User: The target is an OmpR/PhoB-type domain-containing protein from the Patescibacteria group, possibly just one domain of it.

Target sequence: MTGSRTQLHFEENQIFLADLGIDFYFTKGEKQVLKLLITQKPMLTTRTQIAEALWNHTNEDYTDWALDQAIKRLRSKLVRLGLTANYIKTAKGKGYYVAC

The starting design is a 94-residue minibinder: SYLDGMTKRELFLEIHDGLGDLFFMALLSGELPPADAAEGAATLQAMLDDQSDAVVERGSRQMIAIMRKNVKDKAEVERLRRRIEEALRAFRRA

In silico complex, binder last:
């Protein structure tokens, strides 16, 4: 029997790690970014799309630094869940994506 | 302290991430009875839904209580509790 695989996925706007609902672990902005990346995989999500997912609902201005810190924070959370730091991949100067 | 200069939102994130990290490790390790797992998840979610001082303070203390009851590594829980209480004081002032 093949071993089970840990995977991150969305079902009906809820985020799961395998069978475990983990919405409580992510802020609204983080969930929105993950949903965008996972829904569009393996397609690129632009930095503008990510910033809109993180901050458009707050009416805050953002900087490139703030976006970079948000991705770093999100990557750290993914590592805590047992995924790799490069689960979210960088397309330098363009944005981010999740591979298939 | 390292918390000086953090905004109220940054302090909230420090609190919620710190509580969430230990809670999630306890959840994966099977240390939490199902009722406590459900209560902790709901408490963390409630803090995400409402960052008022009262909700964050009450939720944080409830999370610590759940982890004190269930997590075997008591020194880790106490280190987290001290860090969270310091962050809560800064959060209230911010």
């Amino acid at each position: 029997m093949t071993g089970s695989r840990t995977q991150l996925h969305f079902e009906e706007n809820q985020i799961f790690l395998a069978d475990l609902g983990i919405d409580f672990y992510f802020t609204k902005g983080e969930k929105q970014v993950l949903k965008l990346l996972i829904t569009q995989k393996p397609m690129l999500t632009t930095r503008t799309q990510i910033a809109e997912a993180l901050w458009n609902h707050t009416n805050e201005d953002y900087t490139d630094w703030a976006l970079d810190q948000a991705i770093k924070r999100l990557r750290s959370k993914l590592v805590r869940l047992g995924l790799t730091a490069n689960y979210i991949k960088t397309a330098k100067g363009k944005g981010y994506y999740v591979a298939c | 302290s390292y918390l000086d200069g953090m905004t109220k939102r940054e302090l909230f994130l420090e609190i919620h991430d710190g509580l969430g990290d230990l809670f999630f490790m306890a959840l994966l390790s099977g240390e939490l009875p199902p009722a406590d797992a459900a209560e902790g998840a709901a408490t963390l979610q409630a803090m995400l839904d409402d960052q008022s001082d009262a909700v964050v303070e009450r939720g944080s203390r409830q999370m610590i209580a759940i982890m004190r009851k269930n997590v075997k590594d008591k020194a880790e829980v106490e280190r987290l509790r001290r860090r969270i209480e310091e962050a809560l004081r800064a959060f209230r002032r911010a």

How does it sit on the target?

Expert: The structures and binding changes here all come from computation, not measurement. In the binder's first helix, Arg9, Asp17 and Asp21 form salt bridges with target Glu60, Arg73, Lys77 and Arg80. Further along, binder Phe24 and Leu27 meet a hydrophobic patch formed by target Leu20, Ile22, Phe24 and Leu81. Binder Phe23, with Ala41, Leu44 and Leu48 from the second helix, surrounds the target's Phe24.

User: The first candidate is Leu13His, replacing a binder leucine that rests against target Arg73. Claim: it and the starting design are predicted to bind about equally. True or false?

Expert: False; predicted binding is worse. His13 touches target Thr27 instead. A polar ring may suit the arginine's hydrocarbon stem less well than leucine does.

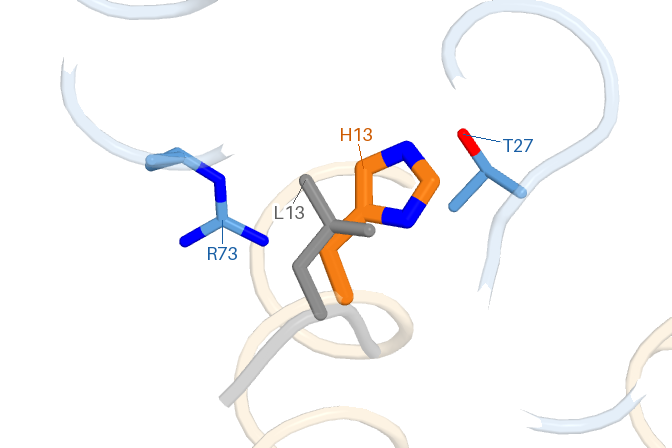
Leu13His near target Thr27 and Arg73, with the old side chain gray, the new one orange and target residues blue. Throughout, dashed lines are the polar contacts of just the one model drawn; the text goes by what most predictions agree on, which may be fewer bonds.

User: Binder Asp17 pairs with target Arg73 and Lys77, Leu44 touches target Phe24, and Asp49 has no steady contact. Assess whether Asp17Pro, Leu44Ser and Asp49Glu together damage predicted binding.

Expert: They do, severely, and the model cannot place the binder reliably. Proline removes the charge and tends to disrupt helices, while serine gives up hydrophobic surface. Either could contribute, but their effects aren't separated.

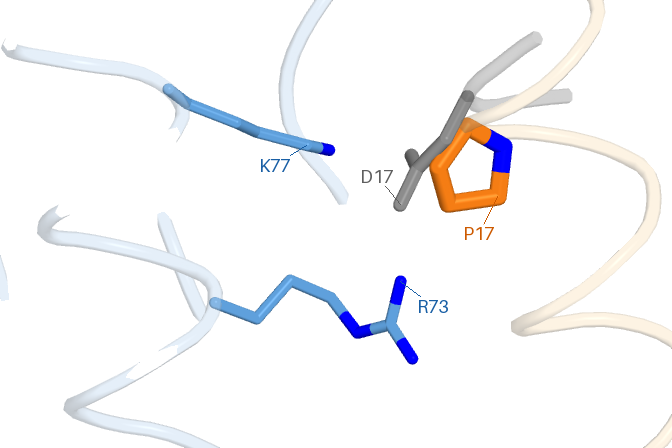
Asp17Pro with target Arg73 and Lys77.

User: Binder Leu13 touches target Arg73, Asp21 bonds to target Tyr25 and Arg80, and Ala41 touches target Phe24. Is a candidate with Leu13Asp, Asp21Trp and Ala41Trp predicted to bind worse than the starting design?

Expert: Yes, far worse. No trustworthy binding arrangement emerges, so there are no contacts to interpret, and no single substitution can be blamed.

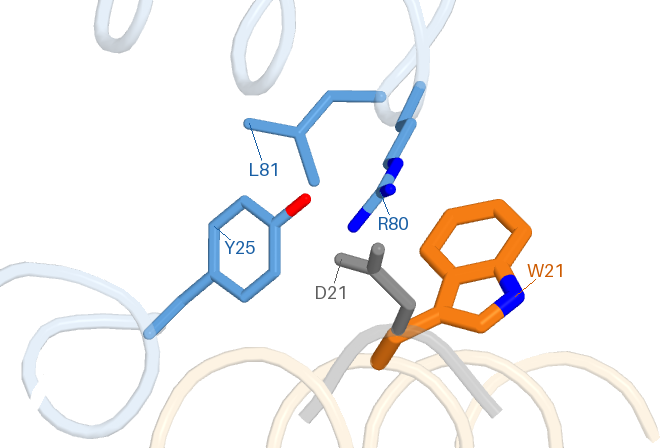
Asp21Trp with target Tyr25, Arg80 and Leu81.

User: Binder Arg9 forms a salt bridge with target Glu60. Does Arg9Tyr make the modelled association less stable?

Expert: No, it becomes more stable in the model, and this candidate is now the working design. Tyr9 loses the salt bridge and only grazes target Thr27, so the contacts don't explain the gain.

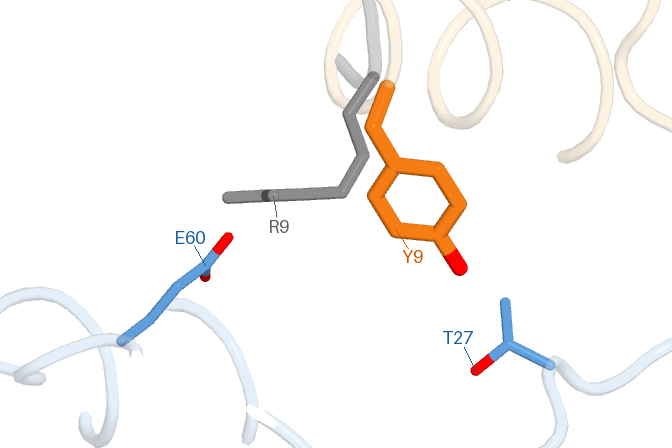
Arg9Tyr with target Thr27 and Glu60.

User: Binder Gly20 just brushes target Tyr25. Will the target be bound less tightly after Gly20Asn, according to the model?

Expert: Yes, the prediction is less tightly. Asn20 lies against target Tyr25 and hydrogen-bonds to the backbone there and at target Phe24. But binder His16 loses its hydrogen bond to that Phe24 backbone, Asp21 loses its bond to target Tyr25, and Met25 leaves target Arg80. A side chain here probably crowds a close approach.

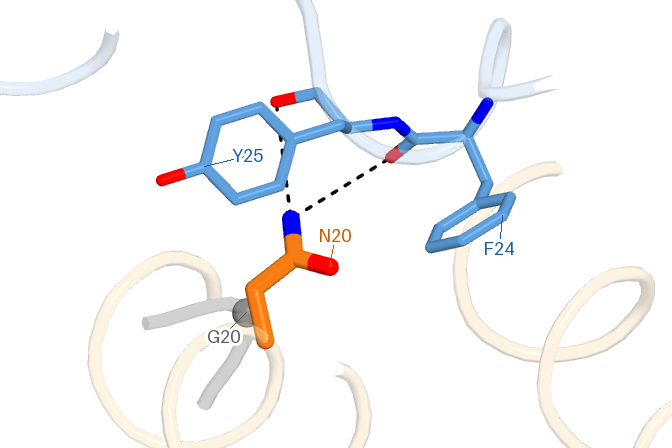
Gly20Asn with target Phe24 and Tyr25.

User: Binder Phe24 sits against target Ile22, Phe24 and Leu81, while Met67 and Arg68, in the third helix, have no steady target contact. What are Phe24Ile, Met67Leu and Arg68Glu together likely to do to binding?

Expert: They are predicted to enhance it greatly, and all three enter the working design. Ile24 touches target Phe24, Tyr25 and Leu81. Binder Leu28 now reaches target Leu17 and Leu81, and Gln45 reaches target Phe24. The smaller side chain may let its neighbours settle closer. Leu67 and Glu68 still make no lasting contact, but this candidate alone can't apportion credit.

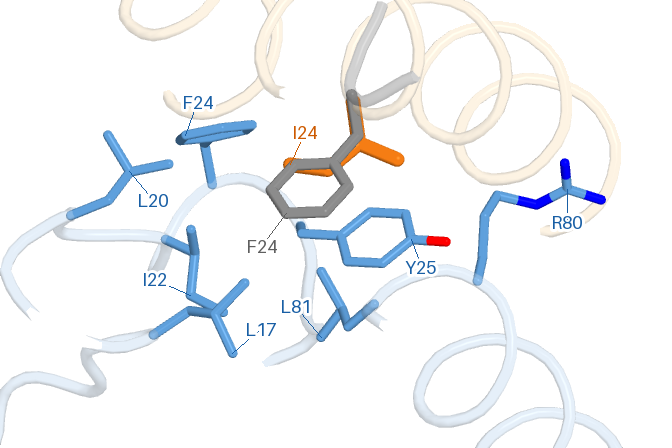
Phe24Ile among target Leu17, Leu20, Ile22, Phe24, Tyr25, Arg80 and Leu81.

User: Now Asp21Trp alone, replacing the binder's hydrogen bond to target Tyr25 and salt bridge to Arg80. Claim: it and the working design are predicted to bind about equally. True or false?

Expert: True, about equally in the model, so Asp21 stays. Trp21 lies against both residues and hydrogen-bonds to the backbone of target Arg80, while nearby contacts reshuffle. Its broad ring plausibly makes up for the lost charge pairing.

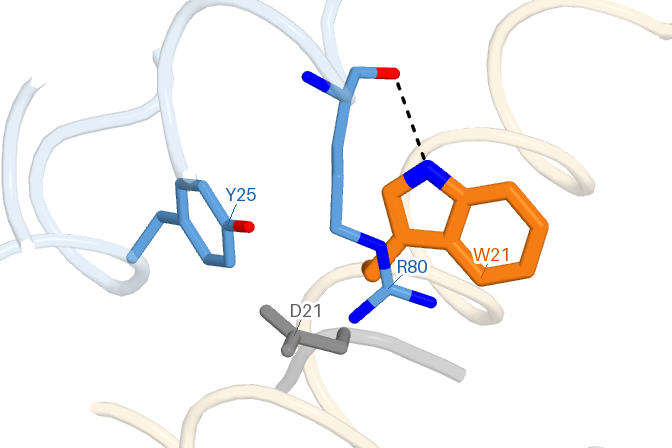
Asp21Trp with target Tyr25 and Arg80.

User: Binder Ala41 touches target Phe24. Assess whether Ala41Glu damages predicted binding.

Expert: It doesn't; predicted binding holds steady, and the working design is unchanged. Glu41 touches the same ring, perhaps with its hydrocarbon portion while the charge stays in water.

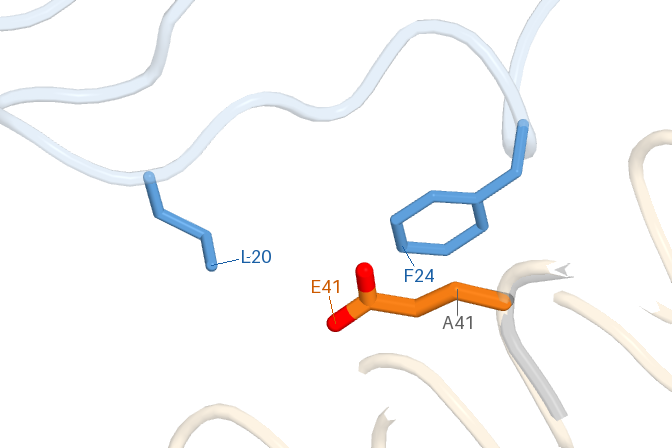
Ala41Glu with target Leu20 and Phe24.

User: Binder Leu48 nestles against target Phe24, Phe26 and Thr27. Is the Leu48Met candidate predicted to bind worse than the working design?

Expert: Yes, the model has it worse. Met48 keeps Thr27 but loses both target rings, and binder Met25 leaves target Arg80, though Leu13 gains contact with target Arg73. Leucine's branched shape seems to fit this spot better than a flexible, unbranched chain.

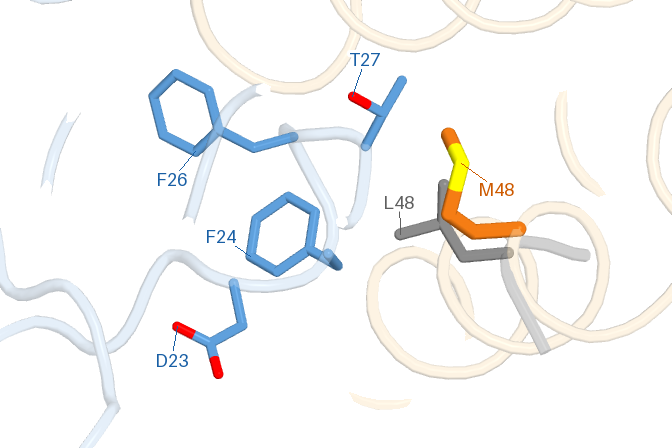
Leu48Met with target Asp23, Phe24, Phe26 and Thr27.

User: In the working design, binder Glu10 grazes target Arg73, Leu13 grazes target Thr27 and Arg73, and His16 hydrogen-bonds to the target's Phe24 backbone. Do Glu10Ile, Leu13Met and His16Phe make the modelled association less stable?

Expert: Yes, it is predicted to be less stable. Ile10 has no steady contact, Met13 presses more closely on target Thr27 and Arg73, and Phe16 meets target Tyr25. Binder Gln45 loses target Phe24. Phenylalanine cannot make histidine's hydrogen bond, which is a plausible cost but isn't isolated here.

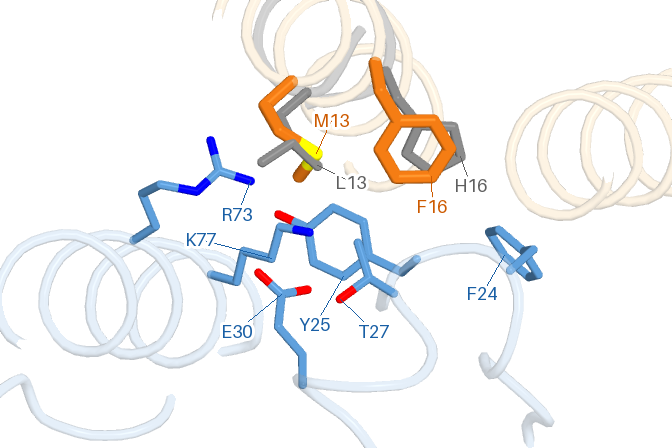
His16Phe and Leu13Met with target Phe24, Tyr25, Thr27, Glu30, Arg73 and Lys77.

User: Binder Tyr9 grazes target Thr27, Asp21 bonds to target Tyr25 and Arg80, and Ile24 sits on target Phe24, Tyr25 and Leu81. Does the model have the target bound less tightly after Tyr9Lys, Asp21Phe and Ile24Asp?

Expert: Yes, much less tightly by prediction, and the binder sits differently. Lys9 meets target Trp65, Phe21 rests on target Arg80, and Asp24 forms salt bridges with target Arg73 and Arg80. A charge at position 24 may be unable to stay on the hydrophobic patch, although the other substitutions could share responsibility.

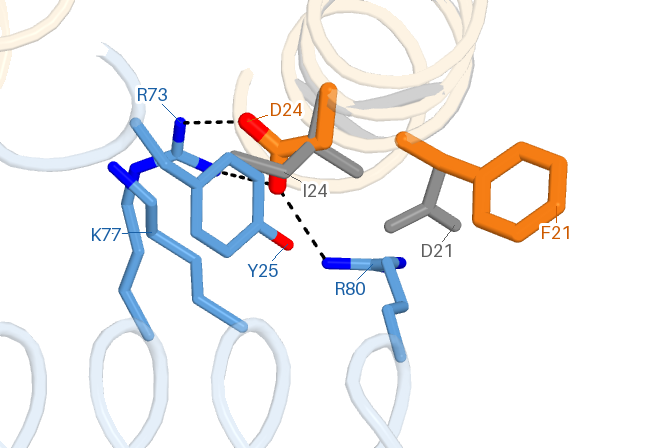
Ile24Asp and Asp21Phe with target Tyr25, Arg73, Lys77 and Arg80, the old binder laid onto the new pose.

User: Next come Leu13Phe, Asp21Glu and Ala41Met. The old binder residues respectively graze target Thr27 and Arg73, bond to Tyr25 and Arg80, and touch Phe24. What is the combination likely to do to binding?

Expert: The model expects it to diminish binding. Phe13 leans on target Thr27 and Arg73, and Met41 keeps target Phe24. Glu21 touches target Arg80 but makes neither of aspartate's bonds. It may be too long to reproduce them and lack tryptophan's compensating surface, though its share of the loss is unknown.

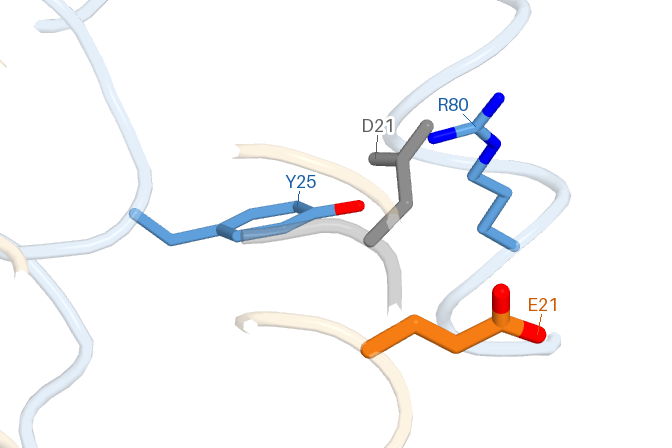
Asp21Glu with target Tyr25 and Arg80.

User: Ala41Gly removes the binder methyl group that touches target Phe24. Claim: this candidate and the working design are predicted to bind about equally. True or false?

Expert: True, predicted binding is comparable, and Ala41 stays. Gly41 hardly reaches the ring, while binder Leu13 gains contact with target Arg73. With glutamate also tolerated, position 41 appears to contribute little.

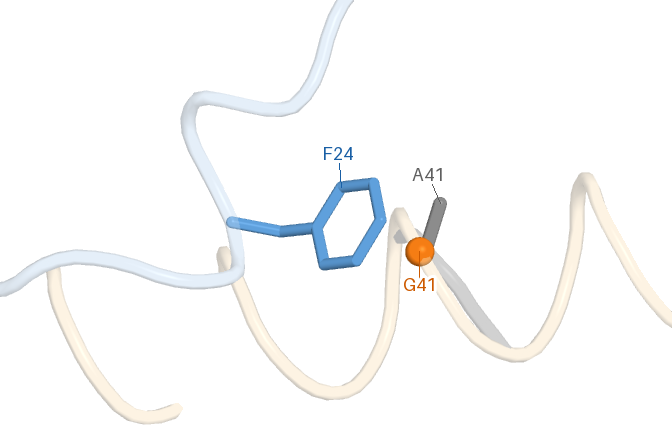
Ala41Gly with target Phe24.

User: Binder Tyr9 brushes target Thr27, Asp21 bonds to target Tyr25 and Arg80, and Leu48 meets target Phe24, Phe26 and Thr27. Assess whether Tyr9Met, Asp21Glu and Leu48Phe damage predicted binding.

Expert: They do; predicted binding suffers badly. Met9 has no steady contact, and Glu21 keeps the salt bridge but not the hydrogen bond. Phe48 retains leucine's partners and adds target Tyr25, yet binder His16 loses its backbone bond. The bulkier ring may wedge the surfaces out of alignment, but it isn't tested alone.

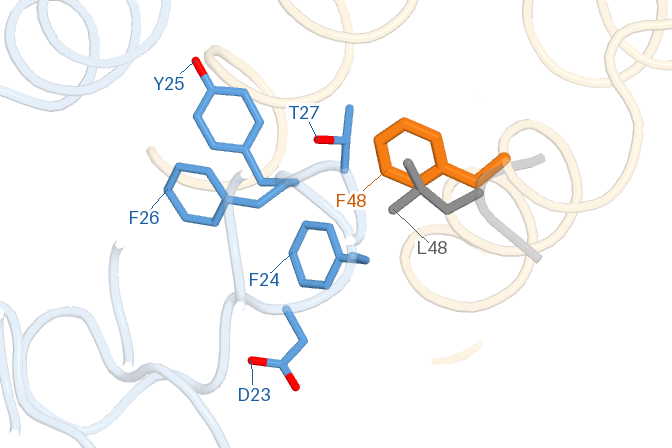
Leu48Phe with target Asp23, Phe24, Tyr25, Phe26 and Thr27.

User: Binder Gly20 lightly touches target Tyr25. Is the Gly20Met candidate predicted to bind worse than the working design?

Expert: Yes, far worse in the model. Met20 presses on target Tyr25, and binder Gln45 gains a hydrogen bond to the target's Phe24 backbone, but the hydrogen bonds from binder His16 and Asp21 disappear, just as with asparagine. Polar and nonpolar side chains causing the same losses suggests a lack of room.

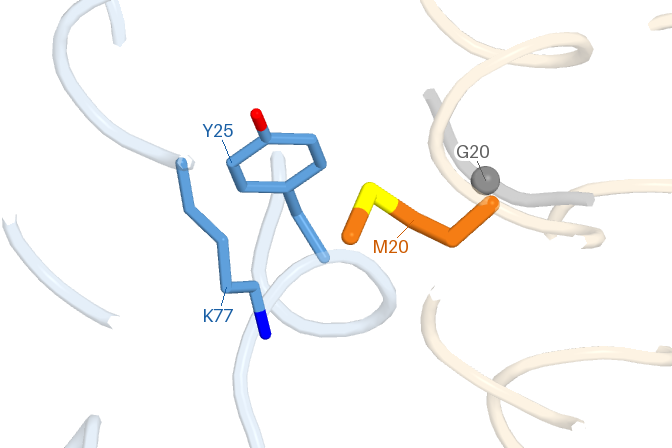
Gly20Met with target Tyr25 and Lys77.

User: Binder Ile24 contacts target Phe24, Tyr25 and Leu81. Does restoring the original residue with Ile24Phe make the modelled association less stable?

Expert: Yes, predicted stability falls. The ring regains target Ile22 and loses Tyr25, while binder Leu28 loses target Leu17 and Leu81, and Gln45 loses target Phe24. This isolates isoleucine as a contributor to the earlier gain, probably by letting those neighbours close in. The drop is smaller than that gain, so it may not be the whole explanation.

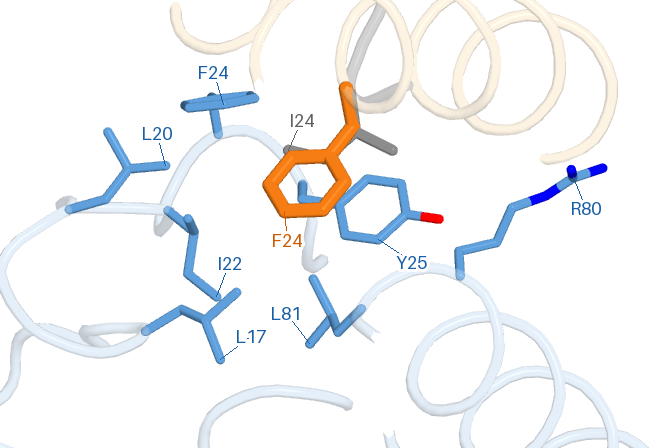
Ile24Phe among target Leu17, Leu20, Ile22, Phe24, Tyr25, Arg80 and Leu81.

User: Binder Tyr9 only skims target Thr27. Will the target be bound less tightly after Tyr9Val, according to the model?

Expert: No, about equally tightly by prediction, so Tyr9 stays. Val9 has no steady target contact, suggesting that the ring's light touch matters little.

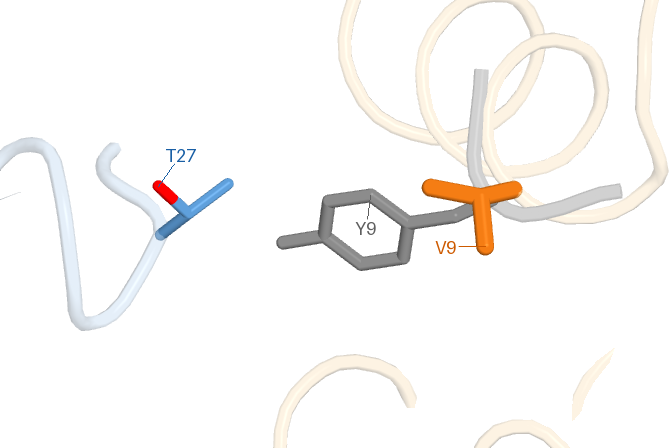
Tyr9Val with target Thr27.

User: Binder Tyr9 grazes target Thr27, while Glu68 and the fourth helix's Ala87 have no steady contact. What are Tyr9Arg, Glu68Arg and Ala87Thr likely to do to binding?

Expert: Likely nothing much, the model says, and the working design stands. Arg9 recovers its salt bridge with target Glu60, while Arg68 and Thr87 make no lasting contact. Tyrosine's earlier advantage isn't evident here, though the other substitutions could mask it.

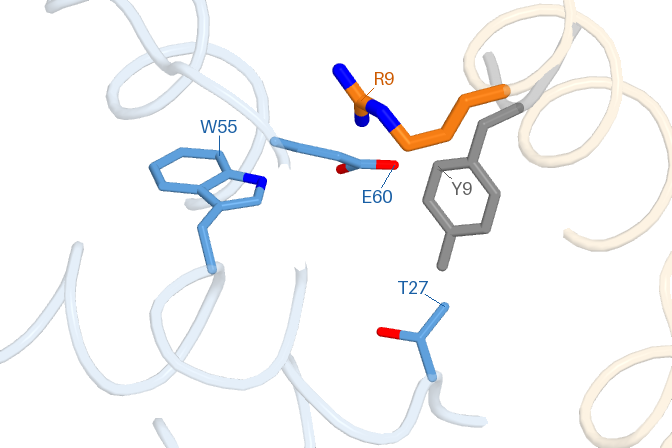
Tyr9Arg with target Thr27, Trp55 and Glu60.

User: Which design is best overall?

Expert: The working design carrying Arg9Tyr, Phe24Ile, Met67Leu and Arg68Glu. It is predicted to bind far better than the start, with a confidently modelled interface.

Its sequence is: SYLDGMTKYELFLEIHDGLGDLFIMALLSGELPPADAAEGAATLQAMLDDQSDAVVERGSRQMIAILEKNVKDKAEVERLRRRIEEALRAFRRA

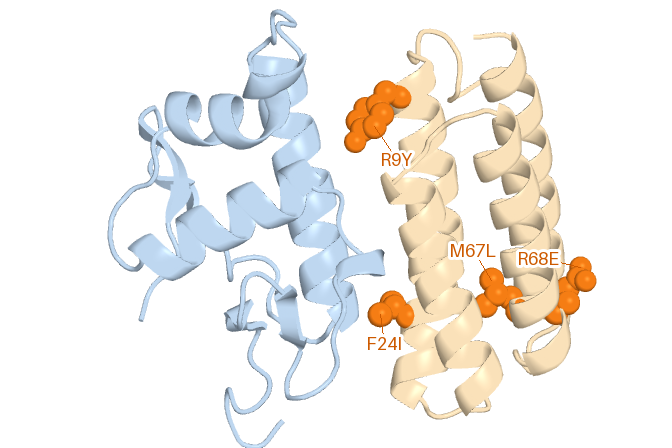
The whole final complex, with the target pale blue, the binder pale orange and side chains that differ from the start as orange spheres.

User: What does this target want from a binder?

Expert: The predictions favor a close hydrophobic fit around the target's Phe24 and the neighbouring Leu17, Leu20 and Leu81. On the binder, that means isoleucine over phenylalanine at 24, leucine at 48 and glycine at 20, supported by Phe23, Leu27, Leu28, Leu44 and Gln45.

Alongside, binder Glu14, Asp17 and Asp21 pair with target Arg73, Lys77 and Arg80, and His16 bonds to the target's backbone. Most of these polar residues aren't tested alone, and tryptophan serves about as well at 21. Leucine is favored over histidine at 13, while positions 9 and 41 accept varied side chains.

The predictions argue against adding a side chain at 20 or putting methionine at 48 and, less certainly, against a charge at 24, a ring at 48 or proline in the first helix. New contacts are a poor trade when they displace the ones around them.